# Computed substitutions in a minibinder against a Clostridium dUTPase

The target is a dimeric dUTPase from Clostridium, a member of the all-alpha-NTP-PPase (MazG) superfamily.

Target sequence: MNLNKLFDLQRVLNDKLVEGHELDEYVLSQRKALGLHVQIGKLANSTNCFRFWGKKDSIDRKVVLEDYLYSLFFILSIGIDKCYTDITLNPRHSEYCLTDQFLTLYIDINDLVITSSKDHYKTIFDDFLALGLSLGFTEEEIENAYIETMTNLKKIK

Starting minibinder sequence: DVRDLLRDARSPEELRAALEEAAEFIEEWEAAGGEGTDDPEEIEFMDSLRRLVRLAEESLSFQ

The two are predicted to dock like this:
């Protein structure tokens, strides 16, 4: 995965999204952390990983990928704001079920909110990429889908 | 370490190959009477390996 390319695209989006808006740095940070929490929840919901009721519905892989990309958007955006972009990621296939991986991500995000550090940010990103492997996505697929989606957003603007 | 084959797979083809290696390892371990082990390190290794196998199979099922 070409991480520098993803961060470069996200920088352009970050600059455009705050254009004309004067938000306090702390307020913006808190809003992005909340946005990430919400988006991780949308992703968990589209995987059906925590459903213990009803019939077993099929998963729409396109919807899951879309929710994954919106979560990735917030992760990249936060890394730029914190200046934590100089990191090396080593995602590995997890041995833990999807529900446990999602619960771990919430802990990771809260760790970053409570104690901001490059190590805490790297942990979120590594665990998020490991989740992507568990969902059957490749790094190439994630990279290509992010680039396509964000290029289209730039065009609309 | 057979677990690292699973952990480091980056494509469905690599993951399927790692699953074949893990299946052979588990069969050989069972055939050698591994279920009777009381070695805590061996028990933890096999528990971890079985979890990795199960998650890898789930990952491939999303394809």
């Amino acid at each position: 995965m070409n991480l520098n390319k993803l961060f470069d695209l996200q920088r352009v989006l970050n600059d455009k999204l705050v254009e004309g808006h004067e938000l306090d740095e702390y307020v913006l940070s808190q809003r992005k952390a909340l946005g990430l929490h919400v988006q991780i929840g949308k992703l968990a919901n589209s995987t059906n990983c925590f459903r213990f009721w009803g019939k077993k519905d099929s998963i729409d892989r396109k919807v899951v990928l879309e929710d994954y990309l919106y979560s990735l958007f917030f992760i990249l955006s936060i890394g730029i704001d914190k200046c934590y972009t100089d990191i090396t990621l080593n995602p590995r296939h997890s041995e833990y079920c999807l529900t446990d991986q999602f619960l771990t991500l919430y802990i990771d995000i809260n760790d970053l909110v409570i104690t901001s550090s490059k190590d805490h940010y790297k942990t979120i990103f590594d665990d998020f990429l490991a989740l992507g492997l568990s969902l059957g996505f490749t790094e190439e697929e994630i990279e290509n889908a992010y680039i396509e989606t964000m290029t289209n957003l730039k065009k609309i603007k | 370490d057979v677990r690292d084959l699973l952990r480091d797979a980056r494509s469905p083809e690599e993951l399927r190959a790692a699953l074949e290696e893990a299946a052979e390892f588990i069969e050989e371990w069972e055939a050698a009477g591994g279920e009777g082990t009381d070695d805590p390190e061996e028990i933890e290794f096999m528990d971890s390996l079985r979890r990795l196998v199960r998650l890898a199979e789930e990952s491939l099922s999303f394809q």

All structures and binding outcomes described here are computed predictions, and no laboratory measurement of affinity supports them.

## The first helix beside Arg92

The first variant combines R7Q, D8E and R10D. In the starting design, the binder's Arg7 and Asp8 lie on the first helix and Arg10 in the loop that follows. Arg7 rests against the target's Arg92 despite their like charges, and its backbone hydrogen-bonds with the backbone of the target's His93. Asp8 forms a salt bridge with Arg92. Arg10 hydrogen-bonds to the backbone of the target's Pro91 and forms a salt bridge with the target's Glu139.

The variant ranks far worse, so the starting design remains the working design. The model finds no reliable placement for the altered binder, which leaves no new contacts to read. R10D probably hurts by putting a negative charge near Glu139, but the three substitutions cannot be separated here.

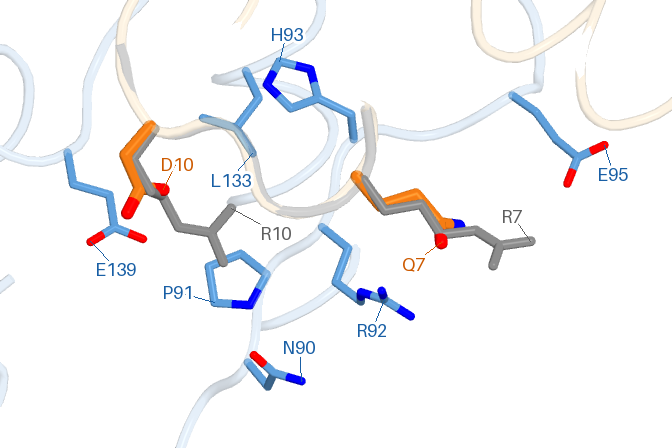
The starting design's Arg7 and Arg10 (gray) and the R7Q and R10D replacements (orange), laid onto the starting pose near the target's Arg92, His93 and Glu139 (blue). These views use one predicted model apiece and draw its polar contacts as dashes; the discussion ignores those that don't recur across predictions.

## The third helix along Glu95 to Ser134

The next variant carries L55A alone. The binder's Leu55 sits on the third helix, where it packs against the target's Glu95 and Tyr96.

This variant ranks better and becomes the working design, with Ala55 carried forward. Ala55 still packs against Glu95 but no longer reaches Tyr96. Nearby, the binder's Glu58 now packs against the target's Cys97 and Leu98 and hydrogen-bonds to the backbone of Leu98. In exchange, the binder's Ser59 and Gln63 lose their hydrogen bonds to the backbones of the target's Leu133 and Gly136. The smaller side chain may let this part of the helix settle closer to the 97–98 stretch.

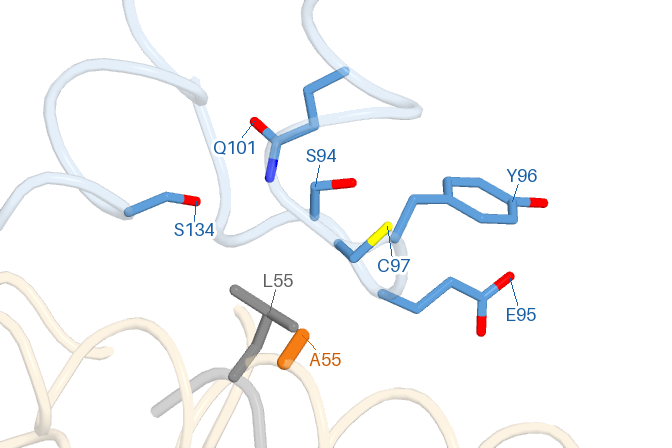
L55A on the binder's third helix, near the target's Glu95, Tyr96 and Cys97.

R10G, L15M and S59D come together in the following variant. In the working design, Arg10 hydrogen-bonds to the backbone of the target's Pro91. Leu15, on the binder's second helix, packs against the target's His93. Ser59, on the third helix, packs against the target's Ser134 and hydrogen-bonds to its backbone.

The combination is predicted to weaken binding by a large margin, and the working design stays as it was. No trustworthy pose emerges. Removing Arg10's side chain must cost its hydrogen bond to Pro91, which may contribute, but the result cannot be assigned to any one of the three changes.

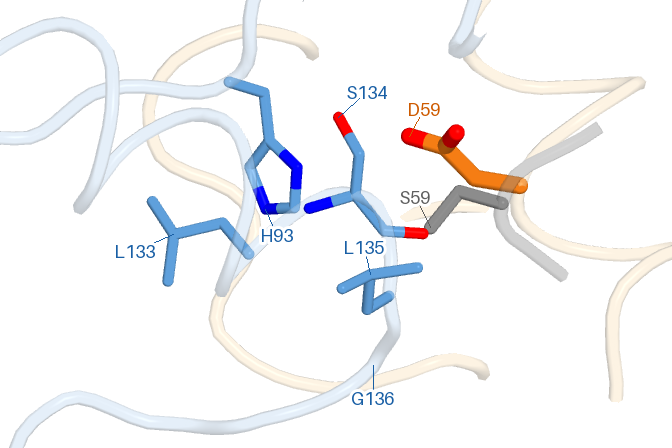
S59D on the binder's third helix, near the target's Leu133, Ser134 and Leu135.

## Around His93 and Arg92

Here L15T is the only substitution. The binder's Leu15 offers a greasy side chain to the target's His93.

The variant ranks worse and is not kept. Thr15 holds no lasting contact with the target. The binder's Arg10 and Arg51 pick up packing against the target's Leu133 and Tyr96 respectively, but this does not make up the difference. Threonine is shorter and more polar than leucine, which likely explains the lost packing on His93.

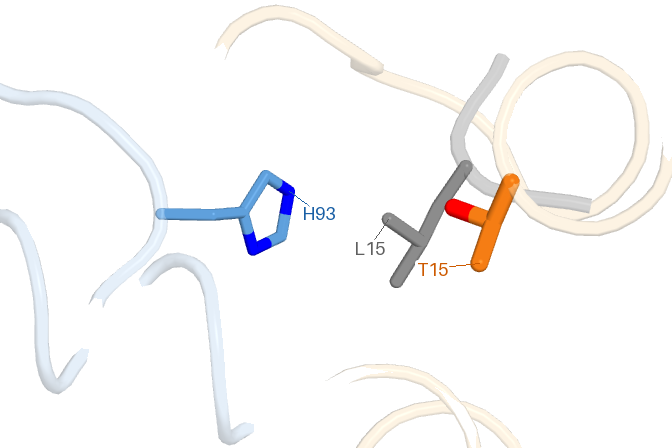
L15T on the binder's second helix, facing the target's His93.

D8N, T37S and I43Q are tried as a set. Asp8 forms the salt bridge with the target's Arg92, while the binder's Thr37, in a loop, and Ile43, on the third helix, have no steady contact with the target.

The predicted ranking is essentially unchanged, and the working design is retained. Asn8 replaces the salt bridge with a hydrogen bond to Arg92, and Ser37 and Gln43 remain without steady contacts. An uncharged polar partner may be nearly enough for Arg92, although the other two changes could mask a small effect.

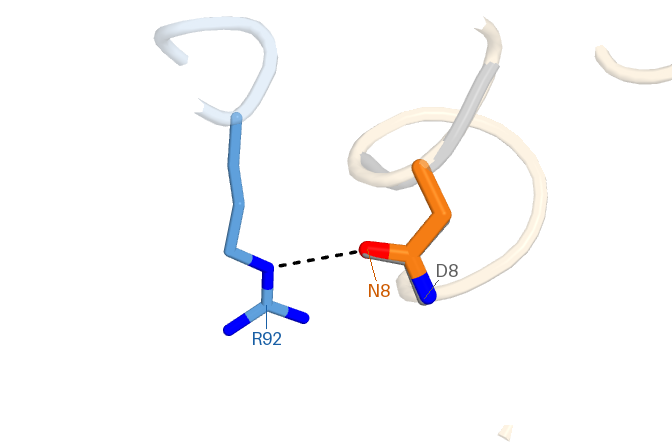
D8N on the binder's first helix, beside the target's Arg92.

Another set joins L6Y, D8E and R51A. The binder's Leu6, on the first helix, only grazes the target's His93. Asp8 pairs with Arg92 as before. Arg51, on the third helix, packs against the target's Glu95 and forms a salt bridge with it.

This variant ranks far worse, and none of its changes is carried forward. The model gives no dependable pose. Alanine cannot replace Arg51's positive charge opposite Glu95, a plausible part of the loss, but the bulkier Tyr6 and longer Glu8 arrive at the same time.

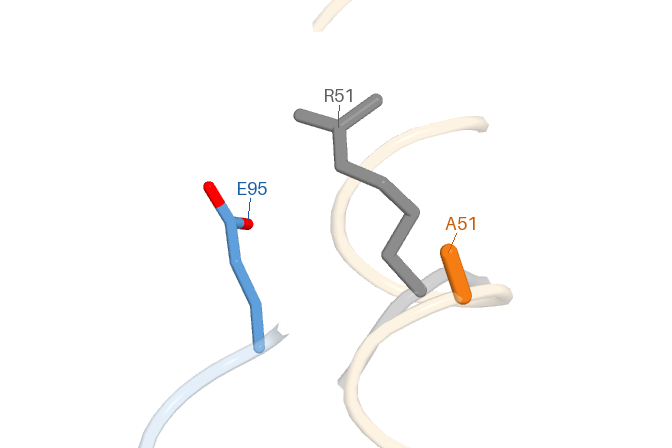
R51A, laid onto the working design's pose, near the target's Glu95.

R10H is tested by itself. Arg10 reaches from the binder's first loop to hydrogen-bond with the backbone of the target's Pro91.

Binding is predicted to weaken, and Arg10 stays. His10 loses that hydrogen bond and makes only glancing contact with the target's Thr138 and Glu139. Histidine is shorter than arginine and often uncharged, so it is probably a poorer fit for this reach.

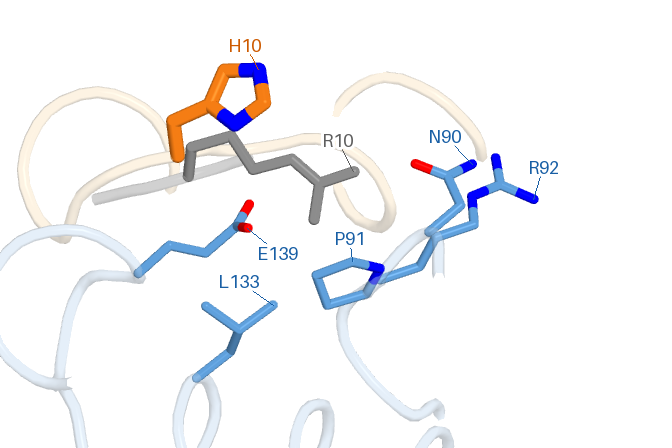
R10H in the binder's first loop, near the target's Pro91, Arg92 and Glu139.

With D8G, the residue that pairs with the target's Arg92 is reduced to glycine.

The variant ranks worse, leaving Asp8 in the working design. Gly8 has no steady contact with the target. Glycine has no side chain to answer Arg92's positive charge, the simplest explanation for the decline.

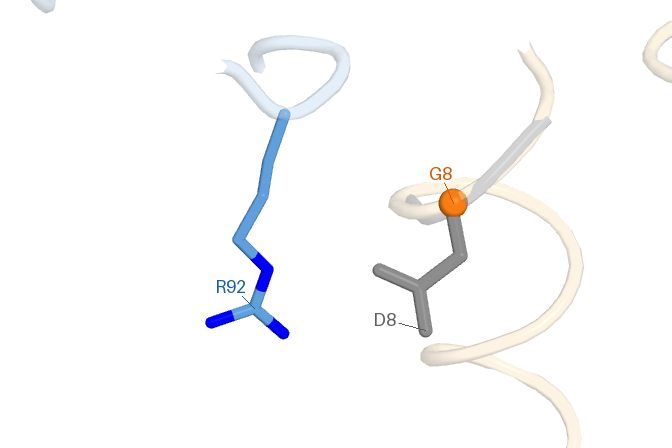
D8G on the binder's first helix, beside the target's Arg92.

A9Q changes the small residue at the start of the binder's first loop. Ala9 hydrogen-bonds to the target's His93 through its own backbone, not its side chain.

The outcome is far worse, and Ala9 is kept. No credible placement is found for the variant. Since glutamine also has a backbone able to form such a bond, the contacts do not account for the drop; the longer, polar side chain may simply fit poorly here.

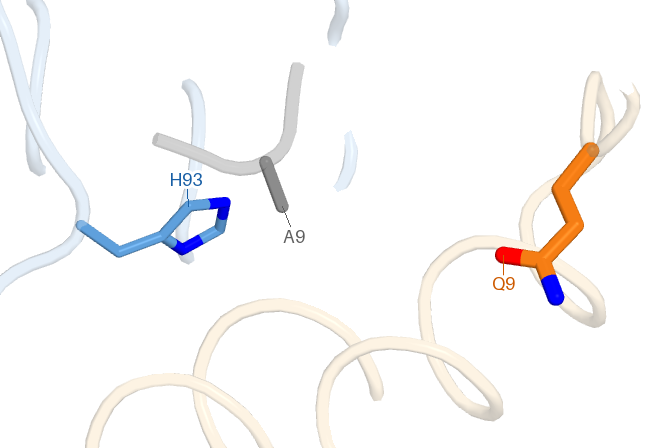
A9Q, laid onto the working design's pose, near the target's His93.

## The third helix from Glu95 to Leu135

F62H lies near the end of the binder's third helix. Phe62 packs against the target's Thr47, Ile59, Leu98 and Leu135, and its backbone hydrogen-bonds to the target's Arg61.

The variant ranks worse and is set aside. His62 keeps the backbone hydrogen bond and the packing on Leu135 but loses the rest of the packing. Ser59 and Gln63 regain hydrogen bonds to the backbones of Leu133 and Gly136, while Glu58 loses its contacts with Cys97 and Leu98. A more polar ring is likely less at home among these largely greasy target residues.

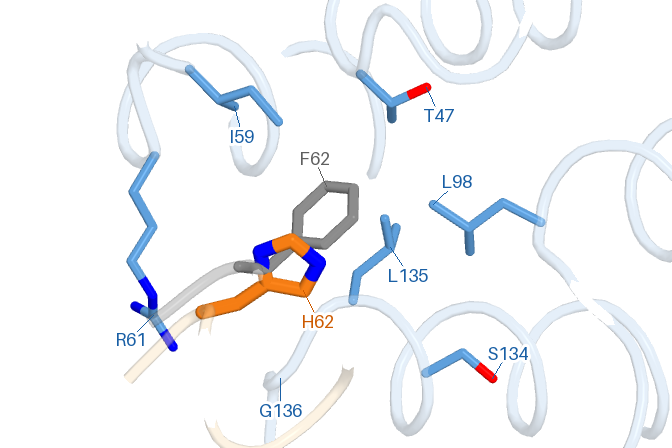
F62H near the end of the binder's third helix, close to the target's Ile59, Leu98 and Leu135.

A55F places a large aromatic side chain where the working design has Ala55, which packs against the target's Glu95.

Predicted binding falls sharply, and Ala55 remains. Phe55 touches Glu95, Tyr96 and Cys97, more of the target than alanine does, yet the whole pose shifts and Glu58 loses its contacts with Cys97 and Leu98. The likely reason is bulk: the larger ring seems to gain its own contacts at its neighbors' expense.

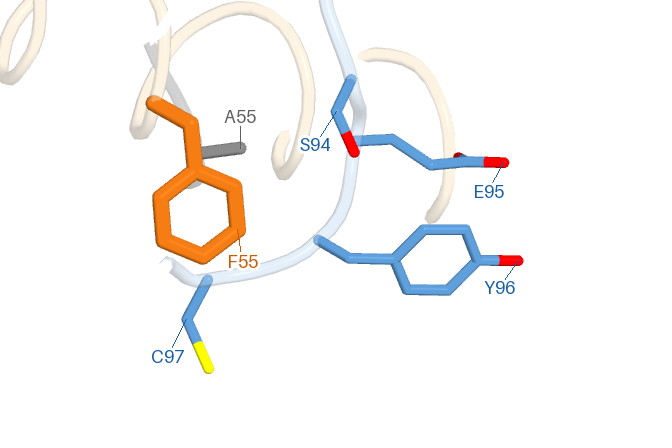
A55F on the binder's third helix, near the target's Glu95, Tyr96 and Cys97.

## From His93 to the end of the third helix

L15W returns to the binder residue that packs against the target's His93, this time with a much larger side chain.

The variant ranks far worse, and Leu15 is retained. The model offers no reliable pose. Tryptophan is greasy enough for packing, so its size is the more likely problem.

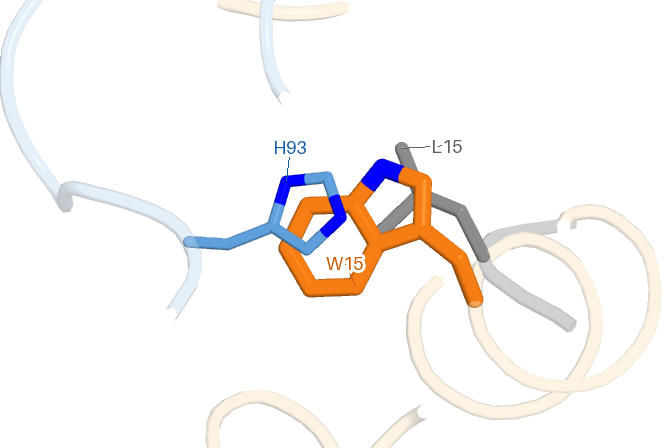
L15W, laid onto the working design's pose, facing the target's His93.

F62L trades the binder's aromatic Phe62 for a smaller, aliphatic residue. Phe62 packs against Thr47, Ile59, Leu98 and Leu135 of the target and hydrogen-bonds to Arg61 through its backbone.

It ranks better, and the working design now carries Leu62 along with Ala55. Leu62 keeps the packing on Ile59 and Leu135 and the backbone hydrogen bond, but no longer packs on Thr47 or Leu98. Fewer contacts do not explain a gain; leucine may suit the greasy surroundings with less bulk.

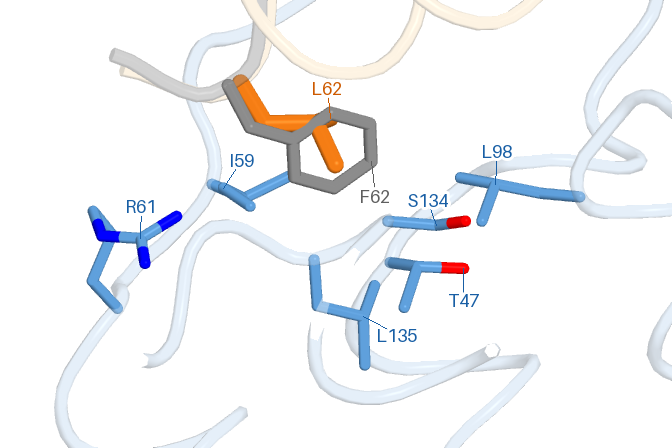
F62L near the end of the binder's third helix, close to the target's Ile59, Leu98 and Leu135.

V53I adds a little greasy bulk on the binder's third helix, at a position with no steady target contact.

The ranking barely moves, and Val53 stays in the working design. Ile53 also lacks a steady contact with the target, consistent with a small change away from the interface.

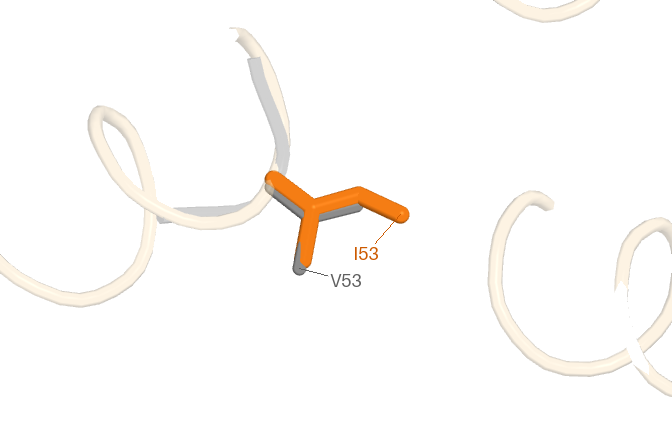
V53I on the binder's third helix, with no target residue close enough to be drawn.

## The first helix, with two positions behind the interface

D8R reverses the charge of the binder residue that forms the salt bridge with the target's Arg92.

This variant ranks worse and is dropped. Arg8 makes no steady contact with the target. Two positive charges would be expected to repel, which fits the loss of the pairing.

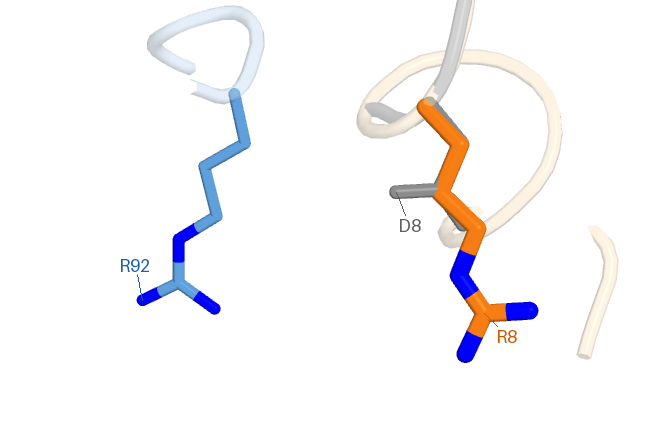
D8R on the binder's first helix, beside the target's Arg92.

R7N removes the binder's positive charge closest to the target's Arg92. Arg7 packs against Arg92, and its backbone hydrogen-bonds with that of His93.

Binding is predicted to be far weaker, so Arg7 stays. Asn7 still packs on Arg92 and keeps the backbone hydrogen bond, and the like-charge clash is gone. The listed contacts therefore do not explain the result.

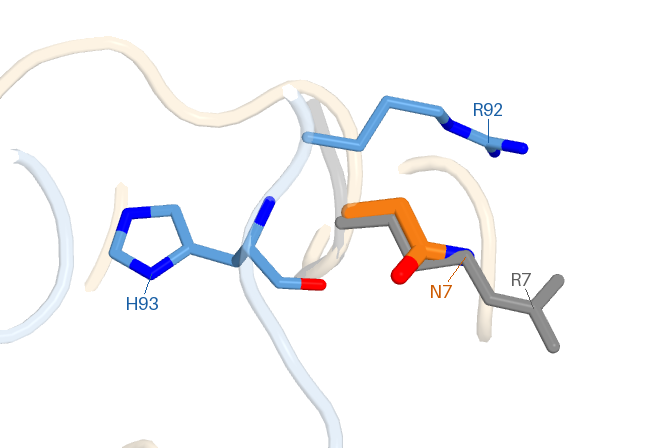
R7N on the binder's first helix, near the target's Arg92 and His93.

L6I, V53I and A56G are combined next. Leu6 only brushes the target's His93, and Val53 and Ala56, both on the third helix, have no steady target contact.

The variant ranks better, and all three substitutions enter the working design. The contacts at these positions do not change: Ile6 still brushes His93, and Ile53 and Gly56 remain without steady contacts. V53I alone made almost no difference, so the gain probably depends on L6I, A56G or the combination, but the contacts do not show how.

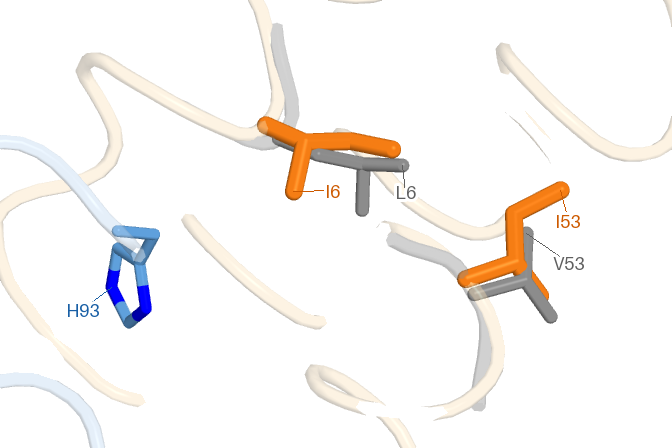
L6I and V53I, with the target's His93 nearby.

I6M swaps a branched side chain for a longer, more flexible one at the edge of the target's His93.

The variant ranks worse, and Ile6 is kept. Met6 brushes His93 just as Ile6 does, so contacts offer no explanation; methionine's greater flexibility is one possible cause.

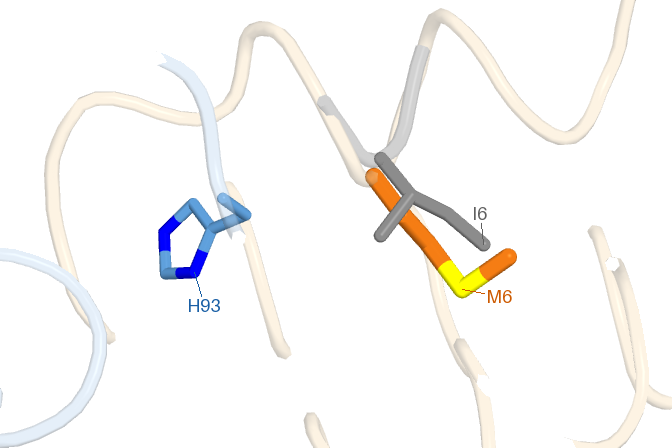
I6M on the binder's first helix, near the target's His93.

## The best design and what this target wants

The last working design is the best overall. It carries L6I, V53I, L55A, A56G and F62L, and ranks far better than the starting design.

Final minibinder sequence: DVRDLIRDARSPEELRAALEEAAEFIEEWEAAGGEGTDDPEEIEFMDSLRRLIRAGEESLSLQ

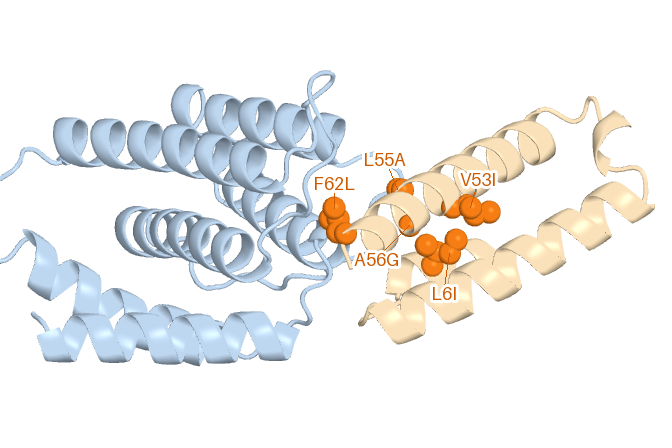
The whole final complex, with the target in pale blue, the binder in pale orange and the side chains that differ from the start as orange spheres.

Along the target's Arg92 and His93, the predictions favor a small acidic residue at binder position 8. Asparagine looks tolerable there, though it was tried only alongside other changes, while glycine and arginine both rank worse. Asp4 also pairs with Arg92 and was never varied. Arg7 is worth keeping despite its like charge: asparagine ranks far worse even with the contacts preserved. Position 9 favors alanine over glutamine, and position 10 favors arginine, which reaches the Pro91 backbone, over histidine.

Against His93, position 15 favors leucine: threonine loses the packing, and tryptophan fares worse still. Methionine there was tried only in a failed combination, so it remains unjudged. At position 6, isoleucine is favored over methionine, while its advantage over leucine is not isolated.

On the third helix, position 55 favors small alanine over leucine, and phenylalanine is to be avoided. That leaves room for Glu58 to reach Cys97 and Leu98. Position 62 calls for a greasy side chain of moderate size, with leucine ahead of phenylalanine and histidine behind both. Arg51, opposite Glu95, and Ser59, beside Ser134, make sensible contacts, but their replacements were tested only in combinations, so their individual importance is unproven. Ser48 and Leu52 also meet Glu95 and were never varied.

The broader lesson is that the predictions favor matched charge at Arg92 and Glu95, modest greasy side chains near His93 and Leu135, and little bulk at position 55. More contacts at one residue do not guarantee a better design: A55F gains them and ranks far worse, while F62L gives some up and ranks better.